# Nanobody design against a Woesearchaeota glutaredoxin

The target is glutaredoxin from Candidatus Woesearchaeota: MTLITLYTTKGCTKCPAAKKLCREVAEETGSGYEEVDLEEHMIEALQRQIASAPTIVINREVAFRSVVPTKQELMSKIKELSR

The starting nanobody, numbered sequentially along its chain: DVQLVESGGGLVQAGGSLRLSCAASGFTFSDTNMYWGRQAPGKGREWVSGILAYSGKTAYASSVKGRFTISRDNAKNTLYLQMNNLKPEDTALYYCVKDQYDEDSSYDAGGPPFYWGQGTQVTVSS

Here is the predicted structure of the unmutated complex.
Amino acid sequence: MTLITLYTTKGCTKCPAAKKLCREVAEETGSGYEEVDLEEHMIEALQRQIASAPTIVINREVAFRSVVPTKQELMSKIKELSR
Amino acid sequence: DVQLVESGGGLVQAGGSLRLSCAASGFTFSDTNMYWGRQAPGKGREWVSGILAYSGKTAYASSVKGRFTISRDNAKNTLYLQMNNLKPEDTALYYCVKDQYDEDSSYDAGGPPFYWGQGTQVTVSS
């Protein structure tokens, strides 16, 4: 089962679009979805090389950093990483 | 050109204090999350502290929480680390760090997501 994890923070202008995209794609692919607040998990995120928002992680792989991909890009990355 | 220049390191006795500075240039400092990292002799790099650009929220590694304070002065493009009650295990090369992915960046090169400065040495004697 694939898990989409979205790292967000308050004041992140791209994050609302990233949330909408990730929720939509999770529903369409049957993936799990969770959000992580960078303000509450900053050091743990840094240990995973995550320093910015939005950052999209698929299972355990950082897939997109500081960008909101297209739906097609995200779905393709899920297929690649969910093998 | 991005530059991060650390200063304020030195030799100090246990229990003492130091204040590190990082002069930043070549990017929009006020929009950039900033961090301190360190590398002790014979060990890998570890994260020490971070401060978020917009919220101003700070975080600290458990080993330094309560003793170290991160701060920034956006008017001077300068990051600070106040280190109090220093211990020998705090001995390390201390680095000022920014992420390479800012809000305007579509950069996805697959390389390390961080730019590290040259570092400033802190040595705490017992």

All structures and binding outcomes here are computed predictions, not laboratory measurements.

## Contacts across the three CDRs

The first variant changes leucine 52 to valine in CDR2, where the leucine rests against Glu39 and Met42 on a target helix. Predicted affinity decreases, so the starting design remains the template. Valine reaches the same residues, but the binder's Pro113 loses the target's Arg65. A shorter side chain, branched near the backbone, probably fits the helix less snugly.

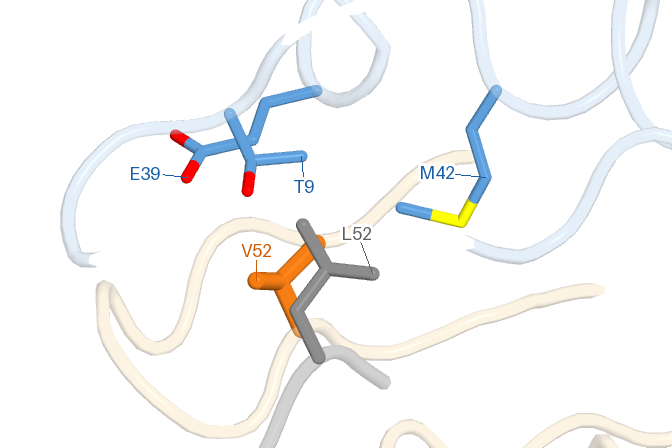
Leucine 52 to valine, with the old side chain gray, the new one orange and target residues Thr9, Glu39 and Met42 blue. These views use one predicted model apiece and draw its polar contacts as dashes; only those that persist from model to model count as bonds in the text.

In CDR3, the next edit takes tyrosine 107 to phenylalanine. The tyrosine has no consistent contact with the target. Predicted affinity is essentially unchanged, and the template stays. The new ring meets the target's Phe64, and the binder's Tyr54 reaches target Gly11, but these contacts seem to add little.

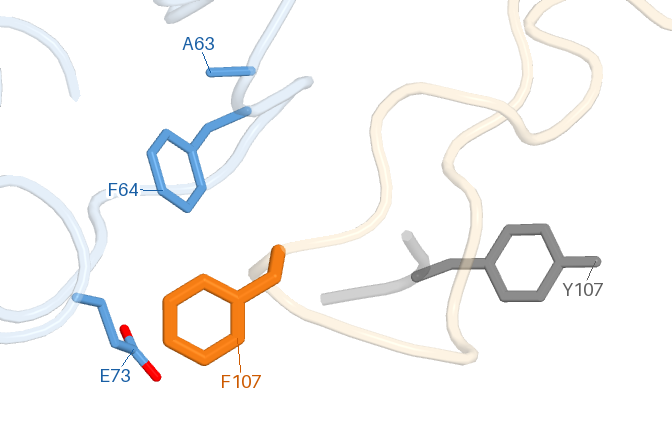
Tyrosine 107 to phenylalanine near target Ala63, Phe64 and Glu73, with the old binder superposed on the new pose.

Changing proline 113 to histidine replaces a CDR3 residue that lies against the target's Gln49 and Arg65. The variant's predicted affinity decreases. Histidine keeps neither contact, although the binder's Asp99 gains a hydrogen bond to target Ser52 and its Tyr107 meets target Phe64. Proline likely supplies both a compact packing surface and a constraint on the loop.

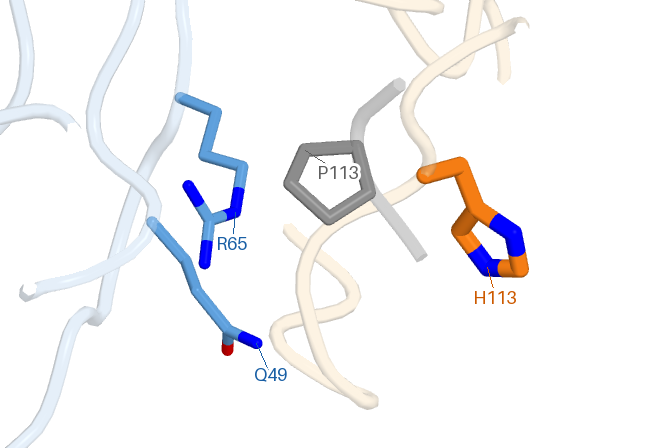
Proline 113 to histidine, beside target Gln49 and Arg65.

The edit of tyrosine 35 to phenylalanine falls in CDR1. The tyrosine touches the target's Met42, Leu46 and Ala51 and hydrogen-bonds to the Ala51 backbone. Predicted affinity increases, and this variant becomes the template. Phenylalanine keeps Leu46 and Ala51 but gives up Met42 and the hydrogen bond, while the binder's Tyr54 picks up target Gly11. On this largely nonpolar patch, the bond may not have repaid the cost of stripping water from the hydroxyl.

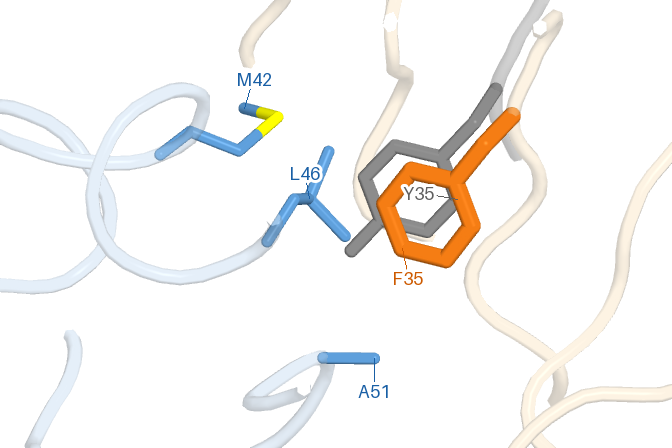
Tyrosine 35 to phenylalanine, with target Met42, Leu46 and Ala51.

Next comes aspartate 99 to alanine, at a CDR3 position that sits against the target's Ala51. Here predicted affinity decreases sharply. Alanine only grazes Ala51, and the nanobody shifts on the target. The aspartate may help set the shape of CDR3, which would explain an effect so much larger than its modest contact suggests.

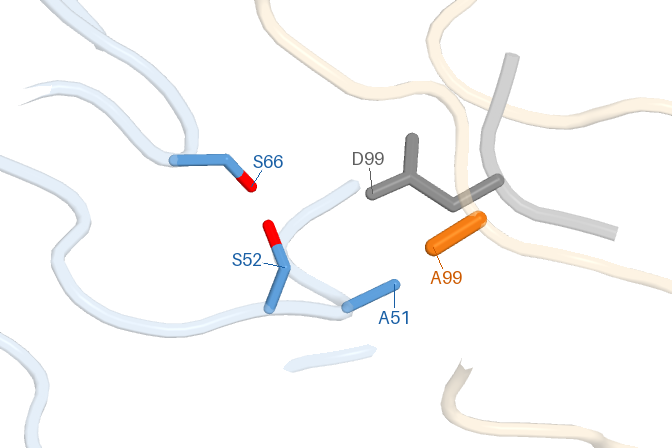
Aspartate 99 to alanine, near target Ala51, Ser52 and Ser66.

Another CDR3 variant converts phenylalanine 114 to threonine, replacing a ring that covers the target's Leu46, Gln49 and Ala51. The result is a decrease in predicted affinity. Threonine just brushes Ala51, and a new hydrogen bond and packing between the binder's Glu103 and target Thr13 do not compensate. A small polar residue probably leaves this hydrophobic patch underfilled.

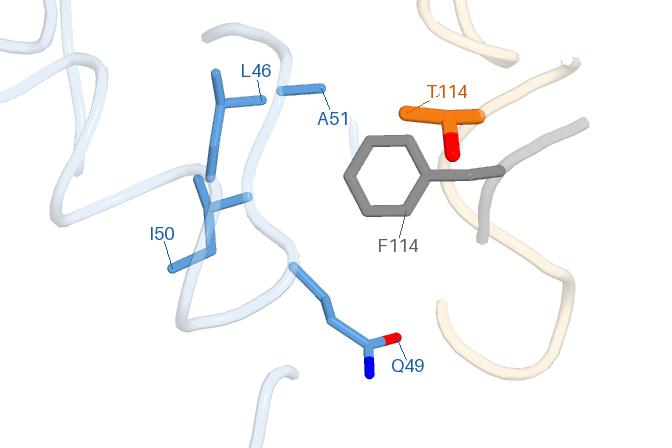
Phenylalanine 114 to threonine, with target Leu46, Gln49, Ile50 and Ala51.

## The Leu38 to Gln47 helix and the loop after it

Back in CDR2, a variant changes leucine 52 to methionine. In the current template, the leucine's steady contact is the target's Met42. Predicted affinity increases, and the edit joins Phe35 in the template. Methionine extends across target Leu38, Glu39 and Met42, though the binder's Tyr54 leaves target Gly11. Its long, unbranched chain can probably follow the helix surface more closely.

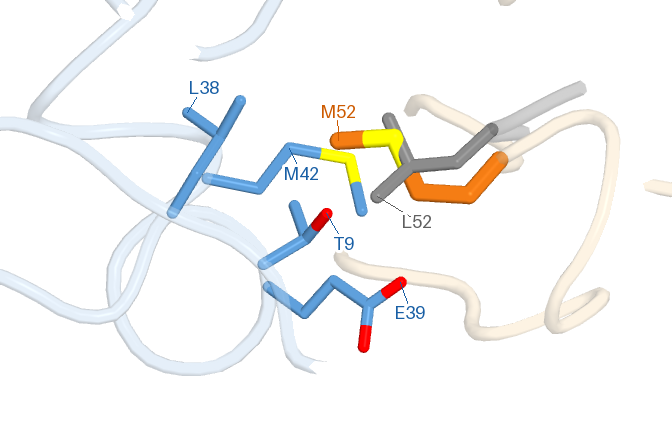
Leucine 52 to methionine, with target Thr9, Leu38, Glu39 and Met42.

Aspartate 99 to isoleucine puts a hydrophobic side chain where the acid meets the target's Ala51. This edit decreases predicted affinity. Isoleucine contacts both Ala51 and Ser52, so lost packing is not the explanation. The carboxylate may have a role that the target contacts do not reveal.

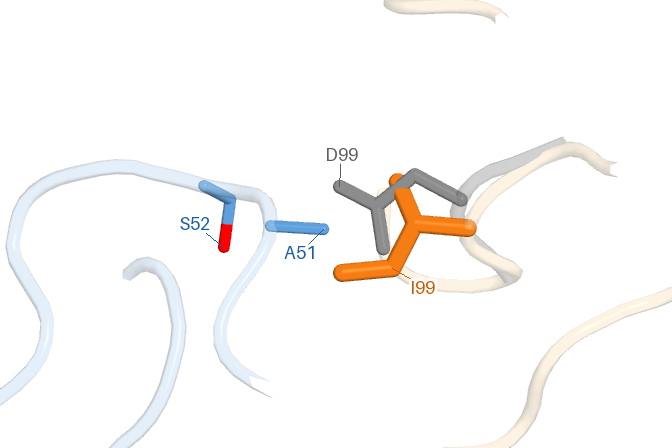
Aspartate 99 to isoleucine, beside target Ala51 and Ser52.

With methionine 52 to isoleucine, the residue replaced is the one spanning the target's Leu38, Glu39 and Met42. Predicted affinity decreases, and methionine stays. Isoleucine holds on to Met42 alone. Like valine, it branches at the beta carbon, which suggests that this position needs reach and flexibility as well as hydrophobicity.

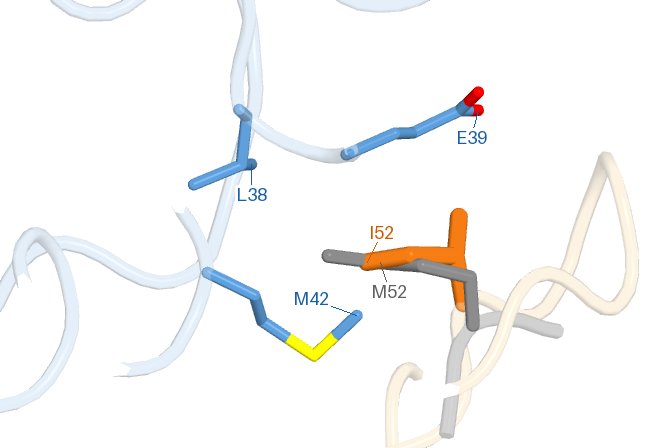
Methionine 52 to isoleucine, with target Leu38, Glu39 and Met42.

The following variant takes phenylalanine 35 to leucine, where the ring lies on the target's Leu46 and Ala51. A large decrease in predicted affinity follows. Leucine retains Leu46 but misses Ala51, and the framework residue Trp47 loses the target's Gln47. The length and flat face of an aromatic ring appear necessary to bridge the helix and the loop.

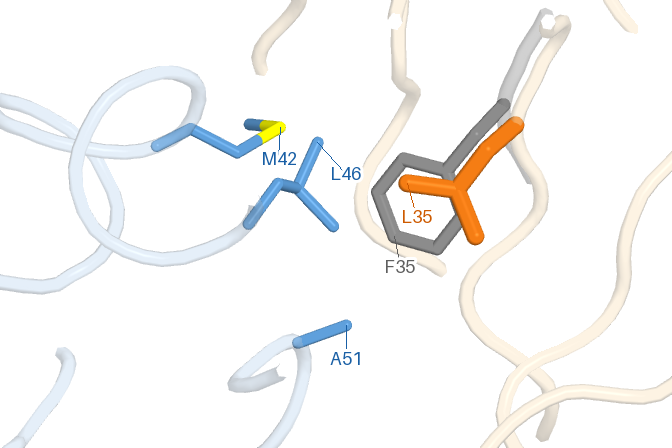
Phenylalanine 35 to leucine, with target Met42, Leu46 and Ala51.

Glycine 50 to serine adds a side chain at a CDR2 position that only skims the target's Met42. Predicted affinity decreases steeply. Serine makes glancing contact with target Met42, Ile43 and Leu46, and the binding pose moves. The binder's Met52, Ala59 and Tyr101 lose target Leu38, Met42 and Arg65, respectively. Glycine probably leaves the room the helix needs to sit close.

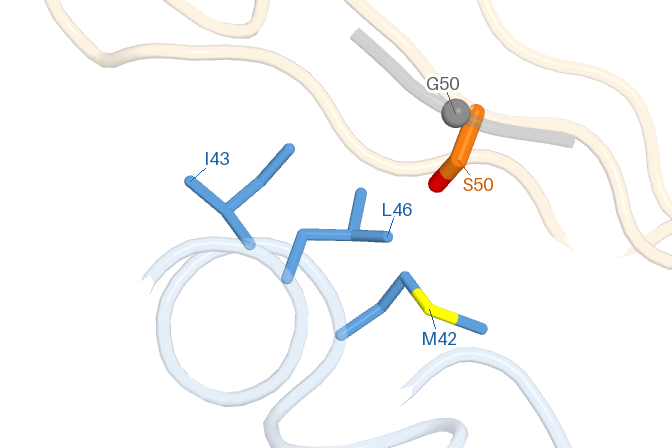
Glycine 50 to serine, facing target Met42, Ile43 and Leu46.

## Around Arg65 and the edges of the interface

Aspartate 99 to lysine reverses the charge of the binder residue next to the target's Ala51. For this variant, predicted affinity decreases by a wide margin. Lysine touches target Ala51, Ser52 and Ser66 only lightly, and the binder's Tyr101 comes away from target Arg65. A long, positive side chain may be poorly accommodated near that arginine, and it also removes whatever support aspartate gives the loop.

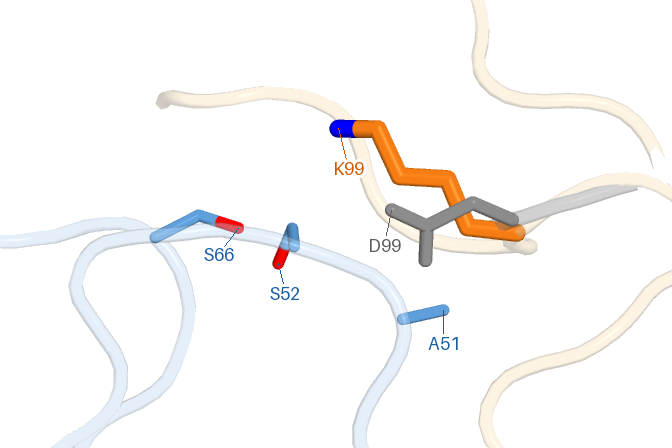
Aspartate 99 to lysine, near target Ala51, Ser52 and Ser66.

Further along CDR3, the edit is tyrosine 101 to glutamate, at a ring that leans on the target's Arg65. Predicted affinity decreases. Despite its complementary charge, glutamate forms no lasting target contact. An aromatic face can lie along an arginine side chain, whereas an exposed carboxylate may simply stay in water.

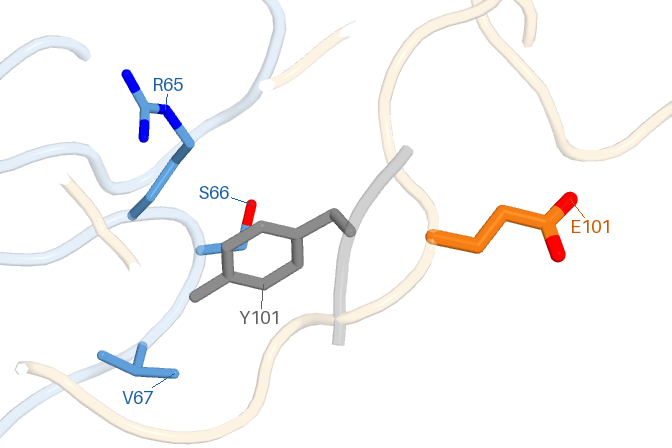
Tyrosine 101 to glutamate, with target Arg65, Ser66 and Val67.

In CDR2, threonine 58 to lysine alters a residue in marginal contact with the target's Met42. Predicted affinity holds about level, so the template keeps threonine. Lysine is just as peripheral, suggesting that this side chain contributes little to the interface.

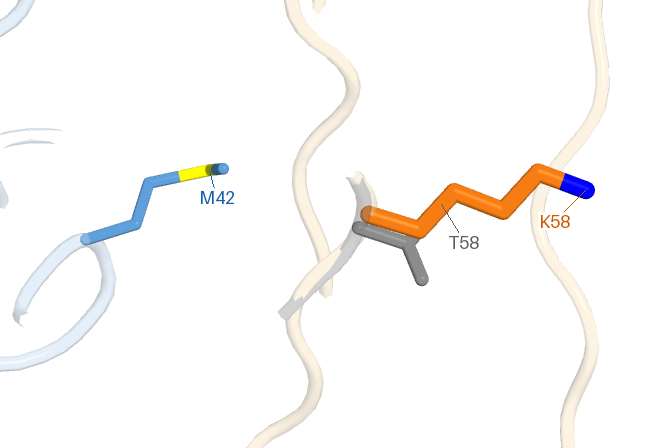
Threonine 58 to lysine, near target Met42.

Position 107 returns with tyrosine 107 to leucine. In this template, the tyrosine rests on the target's Phe64. There is no appreciable change in predicted affinity, and tyrosine is retained. Leucine leaves Phe64 and only brushes target Ala63. Together with the phenylalanine variant, this suggests that the Phe64 contact is dispensable.

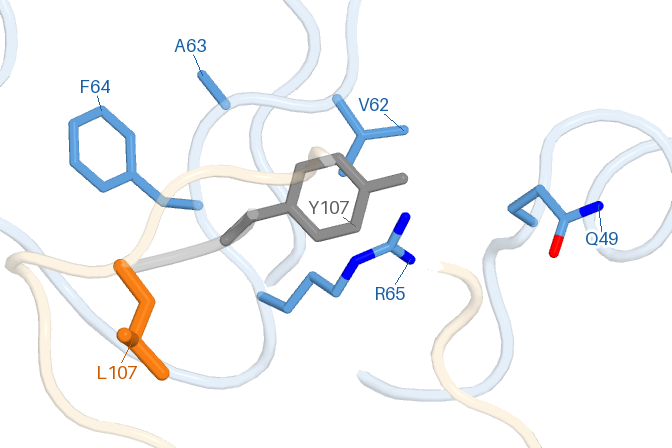
Tyrosine 107 to leucine, with target Gln49, Ala63, Phe64 and Arg65.

Tyrosine 101 to aspartate places a shorter acid where the ring meets the target's Arg65. The substitution decreases predicted affinity. Aspartate stays against the arginine but forms no salt bridge. With either acid, opposite charge seems a poor substitute for the broad surface of tyrosine.

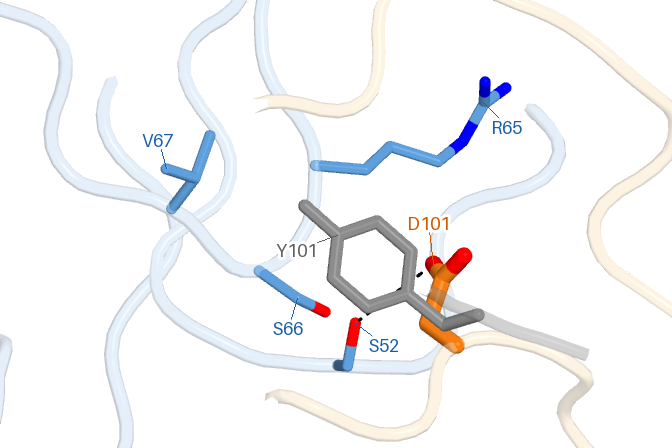
Tyrosine 101 to aspartate, with target Ser52, Arg65, Ser66 and Val67.

The edit of glycine 111 to leucine involves a CDR3 residue with no regular target contact. Predicted affinity increases, and Leu111 enters the template. Leucine does not engage the target either, so contacts do not explain the gain. Replacing a flexible glycine might steady the loop that carries the binder's Pro113 and Phe114.

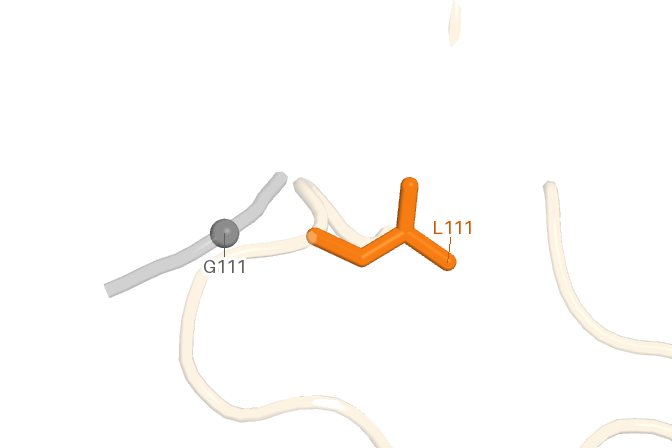
Glycine 111 to leucine, with no target residue close enough to be drawn.

Aspartate 99 to methionine offers a flexible, nonpolar chain at the contact with the target's Ala51. Predicted affinity decreases, and aspartate remains. Methionine keeps Ala51 and also reaches target Arg65. As with isoleucine, extra contact does not make up for the acid, consistent with a structural or electrostatic role for aspartate.

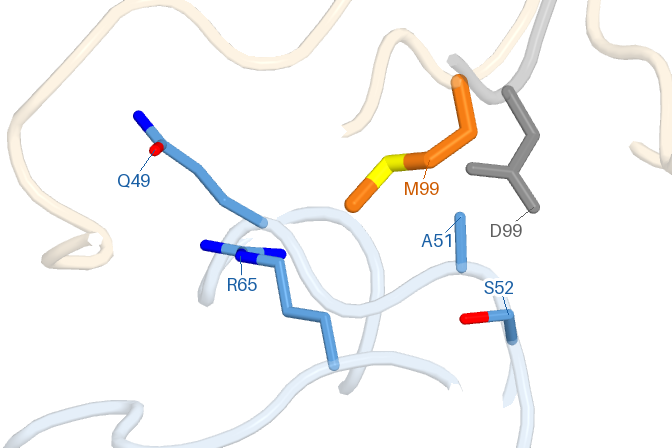
Aspartate 99 to methionine, with target Gln49, Ala51, Ser52 and Arg65.

## The assembled interface

The best design combines tyrosine 35 to phenylalanine, leucine 52 to methionine and glycine 111 to leucine. Its predicted affinity increases greatly over the start, and its interface is modelled with confidence.

Its sequence is: DVQLVESGGGLVQAGGSLRLSCAASGFTFSDTNMFWGRQAPGKGREWVSGIMAYSGKTAYASSVKGRFTISRDNAKNTLYLQMNNLKPEDTALYYCVKDQYDEDSSYDAGLPPFYWGQGTQVTVSS

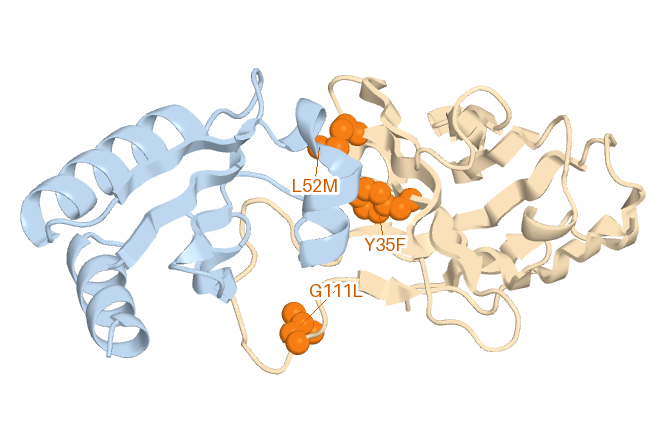
The whole final complex, with the target pale blue, the binder pale orange and the side chains that differ from the start as orange spheres.

The predictions favor close, nonpolar coverage of the target's Leu38 to Gln47 helix and the loop around Ala51. On the binder, that means aromatic rings at 35 and 114 over Leu46 and Ala51, with phenylalanine preferred to tyrosine at 35. It also means long, unbranched methionine at 52, and glycine at 50 to leave room for the helix. Around the target's Arg65, the binder's Tyr101 and Pro113 are favored. Asp99 outperforms every replacement tried, and leucine at 111 appears to help indirectly.

Several unedited binder residues complete the modelled interface. Asn33 and Trp47 hydrogen-bond to the target backbone at Ala51 and Leu46, respectively. Ser55 hydrogen-bonds to target Glu39, Lys57 forms a salt bridge with target Glu40, and Ala59 rests on target Met42 and Ile43.

On the binder, the predictions disfavor beta branching at 52, smaller nonaromatic residues at 35 or 114, histidine at 113 and acids at 101. Alanine or lysine at 99, leucine at 35 and serine at 50 cost the most. Positions 58 and 107 tolerate the edits tried but show no gain from them.